A binder at this site has to cover nonpolar side chains on a largely helical surface while accommodating the charged groups beside them. Burying hydrocarbon is generally favorable, whereas taking water away from a charge has a cost that new interactions must repay. The target is a DUF1858 domain-containing protein from Candidatus Pacearchaeota archaeon, and the binder is an antibody Fv. However plausible they look, all structures and binding effects here are computed rather than measured.

Target sequence: MVGKLITKDTILMEAIEKYPGIAVVLTGYGLHCVGCHFSNMDTIKSGAKIHGLSDEEIEFMLKDVNKIALESVKNKKLDE

Starting design: VH: EVQLVESGGGLVQPGGSLRLSCAASGFTFSRHIMVWVRQAPGKGLEWVAFILPNGDQKYYADTMKGRFTISRDNSKNTLYLQMNSLRAEDTAVYYCTRLVFSPRERDVWGQGTLVTVSS VL: DIQMTQSPSSLSASVGDRVTITCSASSSDLIIYWYQQKPGKSPKPWIYRTSNLESGVPSRFSGSGSGTDFTLTISSLQPEDFATYYCQHISYNSLTFGQGTKVEIK

Modelled complex:
Amino acid sequence: MVGKLITKDTILMEAIEKYPGIAVVLTGYGLHCVGCHFSNMDTIKSGAKIHGLSDEEIEFMLKDVNKIALESVKNKKLDE
Amino acid sequence: EVQLVESGGGLVQPGGSLRLSCAASGFTFSRHIMVWVRQAPGKGLEWVAFILPNGDQKYYADTMKGRFTISRDNSKNTLYLQMNSLRAEDTAVYYCTRLVFSPRERDVWGQGTLVTVSS
Amino acid sequence: DIQMTQSPSSLSASVGDRVTITCSASSSDLIIYWYQQKPGKSPKPWIYRTSNLESGVPSRFSGSGSGTDFTLTISSLQPEDFATYYCQHISYNSLTFGQGTKVEIK
């Protein structure tokens, strides 16, 4: 459970709304301009597949987005 | 072929302004995060700023805030850096690059444009 | 906010030597990248996400690390490996480079 705020089945647009900072990682993996290529129902997995990411690349991307999401949660706690 | 070509560098006095451009080709510019990085002579790499694809989200190194503005024109495939209130320590080669994390696309760096701030 | 400190700042080595460069971070659990830069050239991506070699990077290179300490290792230095190496962290709102490590011929 530790370090897994986002899974491959998480709705892509909801994840970005909750953790805006992951947009940098998603864009860096090729999931650019989220509103241009994705519906409100696309998951991390489905969005990545549209852009041709392999299962291995999706796993790397998920590790990176979770690091960024956790960093944003830690920063919120520090600001309190 | 992916290419990035910086321009607009030159000699400027302290307190002056310059606008750098980076012309992009060979990839879908409007879909990429674009980055400015600089390197003072004989020194290491220093991040300046990056900008997300739609141009609305911009991030700056603390030392550049308030003086430098990153922007992009996706219709012209061009990245910009507006530099104001220039100081001697801003003397550097300025590189543009795109930010990618996947091995299927690689970071591409321009050859740089030299900015010299000297009285 | 995040500081990246490379060690050593420079080193001299002979062809065939094992070379290790370290990068220490002021925070843990970072996304770490490495770049190679030769004089007069733009930096080249070299290692991504701590340990993964970019395409075309020789297998004599390796990356490792966790927590706050990361390394780039060259198992047997070759003439084309003399360069400056930079570690980099990428965050959602910033990029931070280490100060670089220059690898020179002894």

Numbering is sequential along each chain. Binder residues carry the label VH or VL, and unlabelled residues are the target's. Each round modifies the incumbent, the best design so far, and is judged against it.

## Round 1

The substitution is VH F101->L, in CDR-H3. The phenylalanine rests against the target's V25, G28 and Y29, and its backbone forms a hydrogen bond with that of G28.

The modelled interface improves, and the variant becomes the incumbent. Leucine keeps the same partners and the backbone bond, so the contacts do not explain the gain. A smaller, nonaromatic side chain may simply settle more easily against the helix.

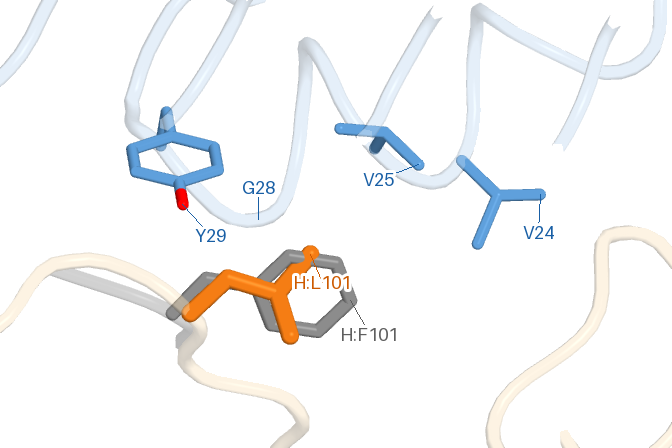
VH F101->L beside V24, V25, G28 and Y29, with the old side chain gray, the new one orange and target residues blue. Here and below, any dashes link polar atoms that lie close in one sampled model; some don't hold up in repeat predictions, and the text doesn't count them.

## Round 2

VL L30->R alters a CDR-L1 leucine that meets K67 through a backbone hydrogen bond.

The variant comes out far behind in the prediction and is dropped. It cannot be placed reliably on the target, so its contacts are unknown. Repulsion between arginine and K67 is one possible cause.

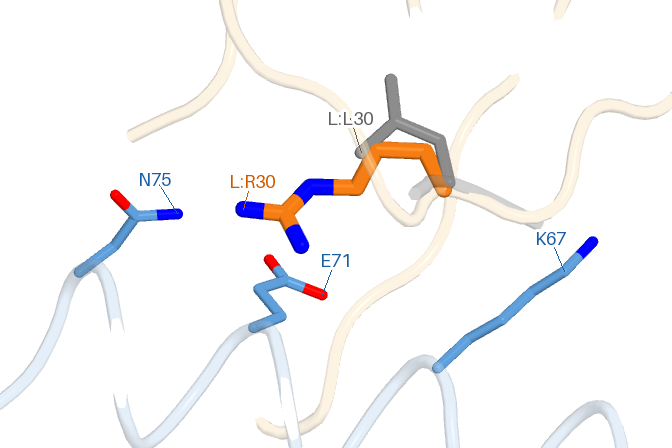
VL L30->R, laid onto the earlier design's pose, near K67, E71 and N75.

## Round 3

VH R31->D reverses a charge in CDR-H1, where arginine lies against the target's H32.

The prediction is essentially unchanged, and the incumbent stays. Aspartate keeps the contact and adds a hydrogen bond to the histidine. Such a bond may bring little if it merely replaces bonds to water.

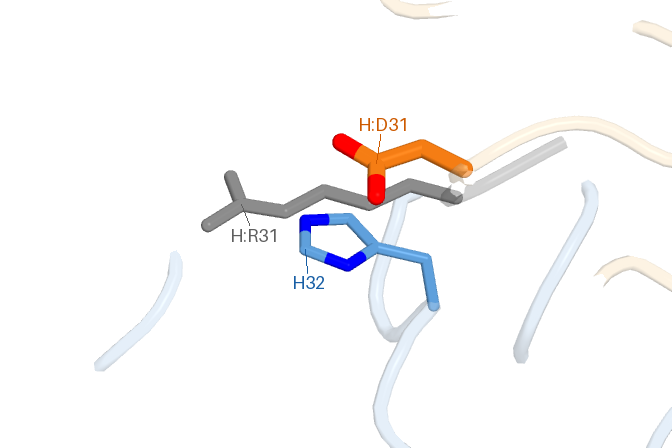
VH R31->D next to the target's H32.

## Round 4

This round combines VH R31->D + VH L99->F + VH D107->Q. The arginine contacts H32. In CDR-H3, the leucine only grazes V24 and G28, and the aspartate has no lasting target partner.

The result is expected to be a stronger binder, and all three substitutions are carried forward. VH F99 now packs against V24 and G28, VH D31 stays on H32, and VH Q107 remains unengaged. VH R104 gains a hydrogen bond to the G52 backbone, while VH S102 and VH P103 let go of E57. The ring plausibly fills space left open by glycine's lack of a side chain, though its effect is not isolated.

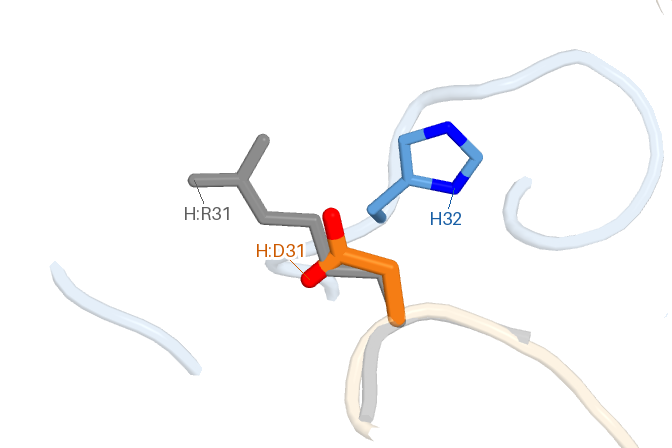
The VH R31->D substitution and the target's H32.

## Round 5

Next comes VH P53->T + VH F99->M + VH L101->F. The CDR-H2 proline sits on T27, the phenylalanine covers V24 and G28, and the leucine meets V25, G28 and Y29.

The modelled interface deteriorates, so nothing is kept. Threonine scarcely reaches T27, methionine holds V24 but loses G28, and VH F101 adds V24 as VH F50 loses it. Hydrogen bonds also shift, with Y29 gaining partners as G28 and G52 lose them. Looser packing around T27 and G28 may outweigh the additions.

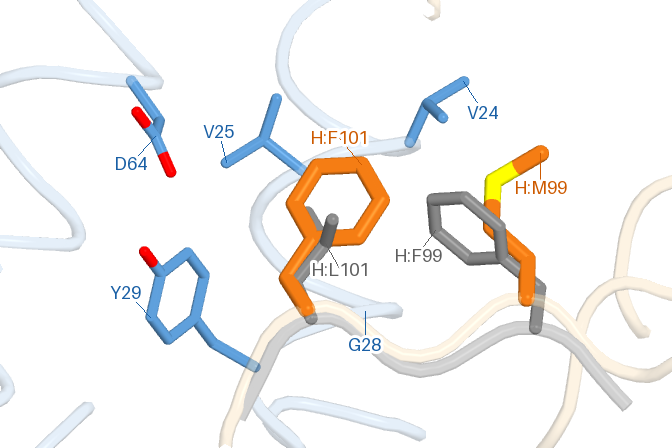
VH L101->F + VH F99->M with V24, V25, G28, Y29 and D64.

## Round 6

The substitutions are VH L101->I + VL L30->F + VL R49->E. Beforehand, VH L101 touches V25, G28 and Y29, VL L30 has its backbone bond with K67, and VL R49, in CDR-L2, leans on F60.

This variant is expected to be a weaker binder and is set aside. Isoleucine preserves leucine's contacts, and VL F30 trades the K67 bond for packing against E71. VL E49 keeps F60 and hydrogen-bonds to Y29, but brings its negative charge close to D64. That repulsion is a reasonable suspect, although the other substitutions may contribute.

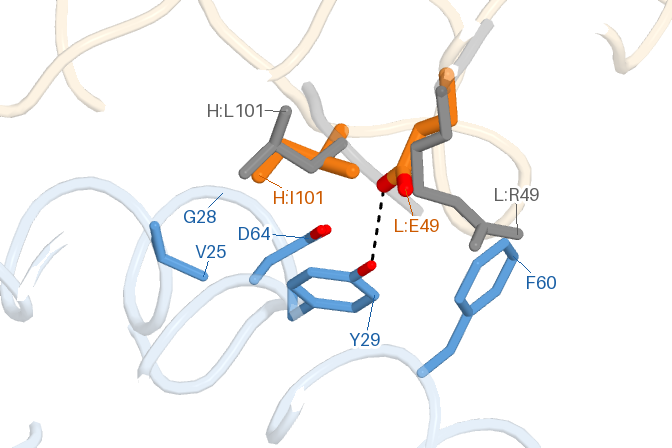
VH L101->I + VL R49->E among V25, G28, Y29, F60 and D64.

## Round 7

VH D31->E + VH L101->F + VL S51->D changes the aspartate on H32, the leucine on V25, G28 and Y29, and a CDR-L2 serine with no regular target contact.

In the prediction it falls far behind the incumbent. Glutamate still meets H32, and VL D51 finds no partner. VH F101 extends to V24, but VH F99 loses both V24 and G28, and VL Y92 comes off E71. The nearby phenylalanines may be competing for the same surface.

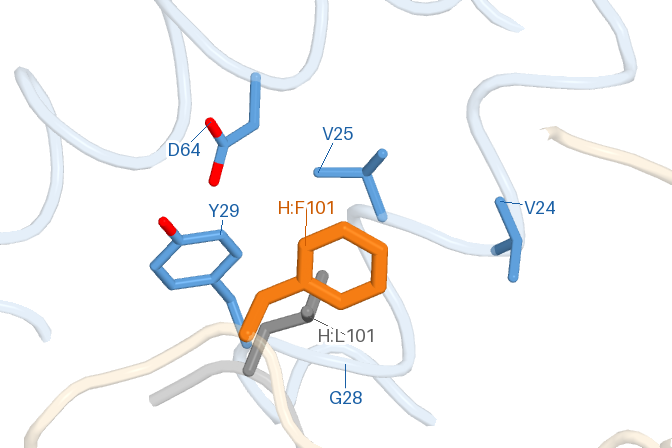
VH L101->F shown with V24, V25, G28, Y29 and D64.

## Round 8

Here the set is VH D31->E + VH F99->D + VH Q107->E. The aspartate touches H32, the phenylalanine lies over V24 and G28, and the glutamine has no persistent contact.

A much weaker binder is expected, and the incumbent stands. No dependable complex emerges. Putting a carboxylate where a ring covered nonpolar surface is probably costly, since it would shed water without a compensating partner.

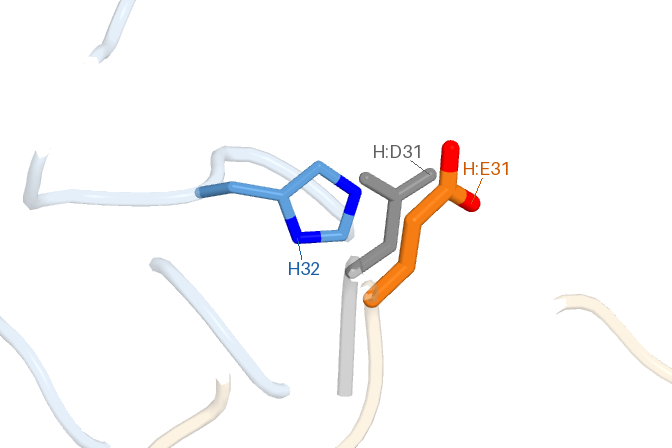
VH D31->E alongside the target's H32.

## Round 9

VH V100->T + VL D29->W + VL S91->R spans three loops. The CDR-H3 valine brushes G28, the CDR-L1 aspartate forms a salt bridge with K74, and the CDR-L3 serine hydrogen-bonds to E71.

The combination comes out far behind in the prediction and is discarded. Its position on the target is too uncertain to give contacts. Tryptophan and arginine may be too bulky for places that held small polar groups.

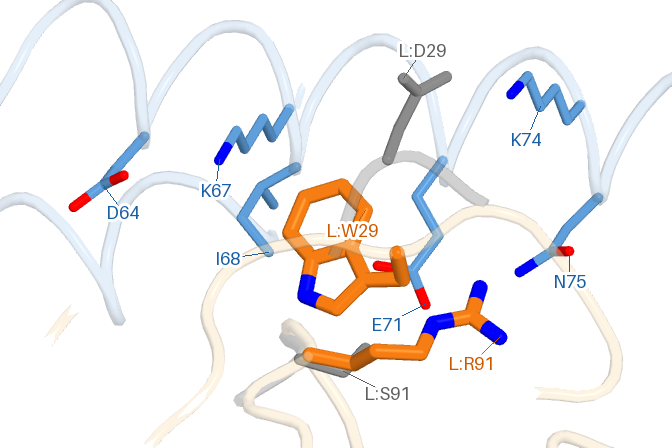
VL D29->W + VL S91->R, laid onto the earlier design's pose, with D64, K67, I68, E71, K74 and N75.

## Round 10

The round tests VH N54->D + VH L101->M + VL R49->P. The CDR-H2 asparagine has no settled partner, the leucine contacts V25, G28 and Y29, and the arginine rests on F60.

This design comes out ahead in the prediction and takes over as incumbent. Methionine retains leucine's contacts, including the backbone bond, and also reaches D64. VH D54 just brushes V34, as VL P49 does D64. The VH S102 backbone bond to G28 and the VL D29 salt bridge to K74 disappear. Methionine's flexible reach may help, but the credit belongs to the set.

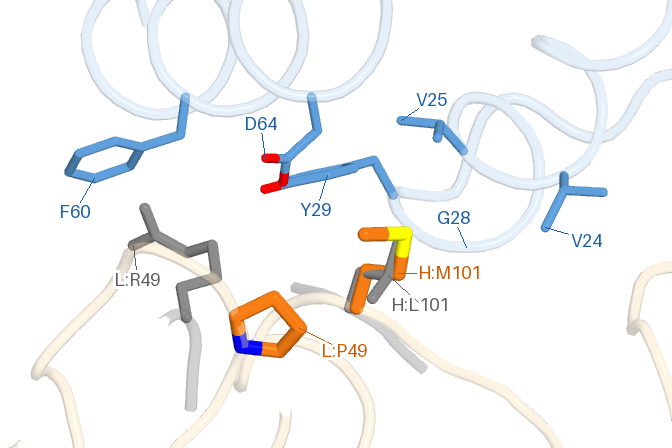
VH L101->M + VL R49->P with V24, V25, G28, Y29, F60 and D64.

## Round 11

VH M101->F, on its own, replaces the methionine that spans V25, G28, Y29 and D64.

The modelled interface deteriorates, and methionine is retained. Phenylalanine keeps the other contacts but misses D64, and VH F99 loses G28. Together with round 1, this suggests that a rigid ring fits here less well than a flexible chain.

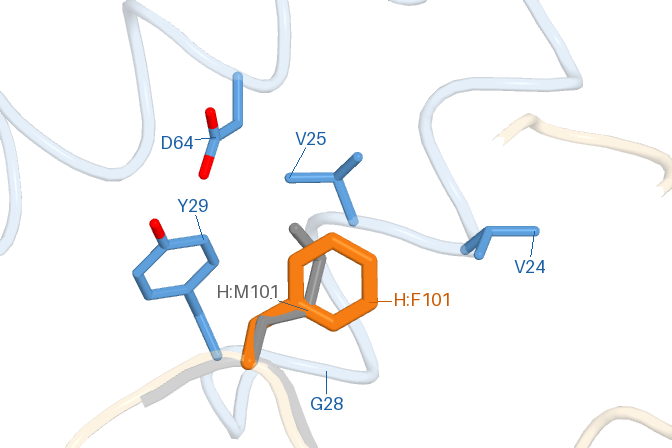
VH M101->F beside V24, V25, G28, Y29 and D64.

## Round 12

VL I31->E changes a CDR-L1 isoleucine nestled against D64, K67 and I68.

A weaker binder is expected, so isoleucine stays. Of those partners, glutamate keeps only the like-charged D64. VH M101 loses D64, and VL S91 and VL Y92 lose E71, although VH L52 gains A23 and V24. Repulsion and lost nonpolar packing probably unsettle the VL side of the interface.

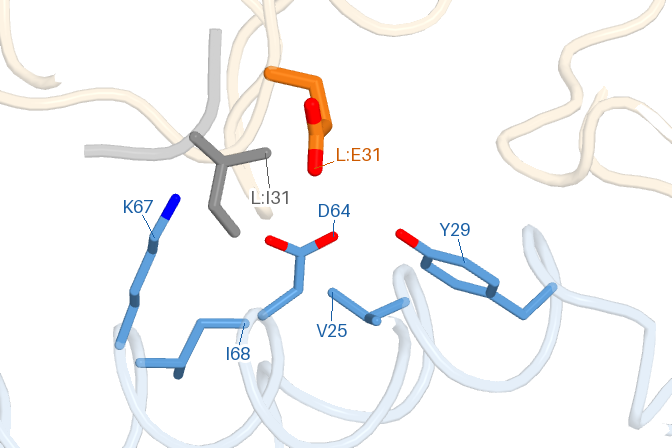
VL I31->E with V25, Y29, D64, K67 and I68.

## Round 13

In VH S102->D + VL P49->R + VL T50->H, the outgoing CDR-H3 serine lies against Y29. In CDR-L2, the proline skims D64 and the threonine skims Y29 and F60.

The modelled interface deteriorates sharply, leaving the incumbent in place. VH D102 keeps Y29 and adds a backbone bond to G28, VL R49 packs against F60 and forms a salt bridge with D64, and VL H50 grazes K67. Meanwhile VH D31 loses H32 and VH F99 loses G28. The local gains may come at the price of shifting VH on the target.

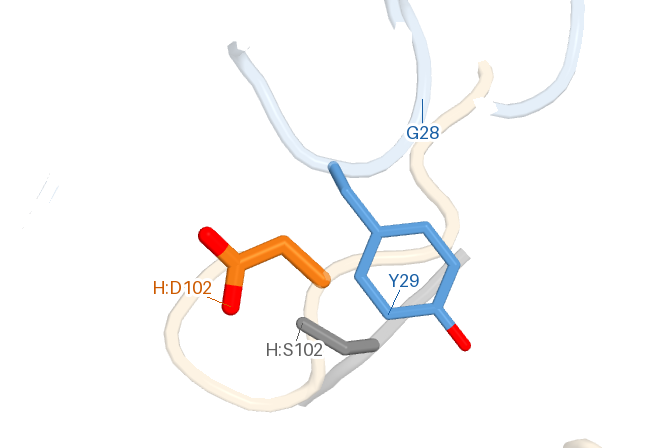
VH S102->D next to G28 and Y29.

## Round 14

VH V100->T + VH M101->V + VL I90->V replaces a valine lightly touching G28, the methionine on V25, G28, Y29 and D64, and a CDR-L3 isoleucine lightly touching I68.

The variant is expected to be a much weaker binder and is not adopted. VH T100 and VL V90 make only marginal contact. VH V101 keeps G28 and Y29 but loses V25 and D64, and VH F99 again leaves G28. Valine is plausibly too short to stand in for methionine.

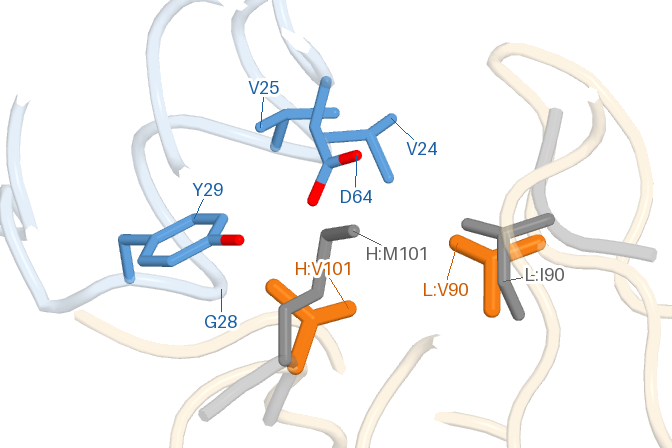
VH M101->V + VL I90->V among V24, V25, G28, Y29 and D64.

## Round 15

The substitutions are VH S102->V + VL T50->I + VL S91->R. In the incumbent, VH S102 contacts Y29, VL T50 just reaches Y29 and F60, and VL S91 hydrogen-bonds to E71.

The prediction puts this variant far behind, and the incumbent holds. Valine keeps Y29, isoleucine packs against F60, and arginine forms a salt bridge with E71. However, VL Y92 loses E71, VH F99 loses G28, and VH R104 loses its bond to G52. Arginine may crowd its neighbors, which would also fit round 9, but neither round tests it alone.

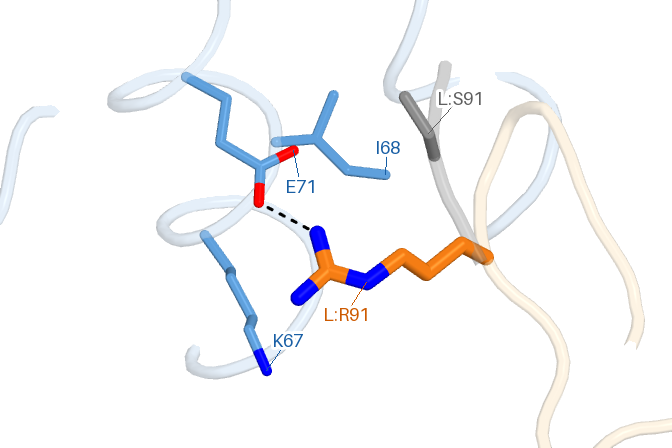
VL S91->R near K67, I68 and E71.

## Round 16

VH S30->G removes the side chain of a CDR-H1 serine that makes no sustained target contact.

The two designs come out about level in the prediction, and serine is kept. Glycine does not engage the target either, so this side chain probably matters little.

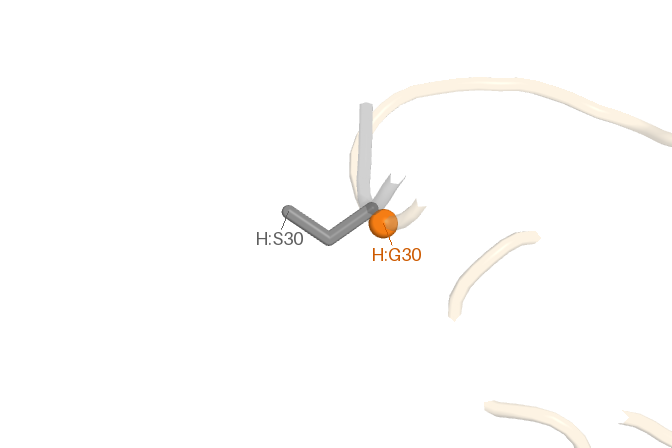
VH S30->G, with no target residue close enough to be drawn.

## What the predictions favor

The best design is the incumbent from round 10, which is expected to be a much stronger binder than the start. It carries VH R31->D + VH N54->D + VH L99->F + VH F101->M + VH D107->Q + VL R49->P.

Final design: VH: EVQLVESGGGLVQPGGSLRLSCAASGFTFSDHIMVWVRQAPGKGLEWVAFILPDGDQKYYADTMKGRFTISRDNSKNTLYLQMNSLRAEDTAVYYCTRFVMSPRERQVWGQGTLVTVSS VL: DIQMTQSPSSLSASVGDRVTITCSASSSDLIIYWYQQKPGKSPKPWIYPTSNLESGVPSRFSGSGSGTDFTLTISSLQPEDFATYYCQHISYNSLTFGQGTKVEIK

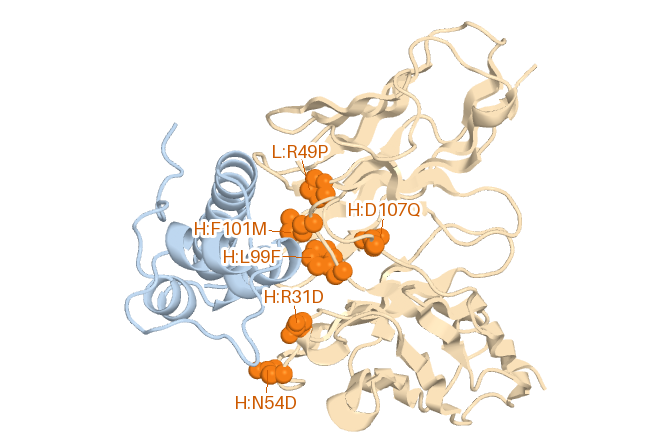
The final complex, with the target pale blue, the binder pale orange and side chains that differ from the start as orange spheres.

The predictions favor nonpolar cover over the helix from V24 to Y29. VH I33, VH F50 and VH P53 together cover V24 and T27, while an aromatic ring at VH 99 lies on V24 and G28, the latter a contact that many losing variants give up. VH 101 bonds to the G28 backbone and does better with methionine or leucine than with phenylalanine. On the VL side, hydrophobic VL I31 and aromatic VL Y92 gather around I68.

Polar contacts complete the modelled interface: small VL S91 bonds to E71, VL Y92 bonds to N75, and positive VH R104 pairs with E57 and the G52 backbone. VH 31 accepts either arginine or aspartate against the target's H32.

The predictions disfavor acidic side chains near D64 and arginine at VL 30. On the less certain evidence of combined substitutions, they also disfavor aspartate at VH 99, beta-branched residues at VH 101 and arginine at VL 91. An added salt bridge or hydrogen bond appears to be a poor trade when the central packing is disturbed along with it.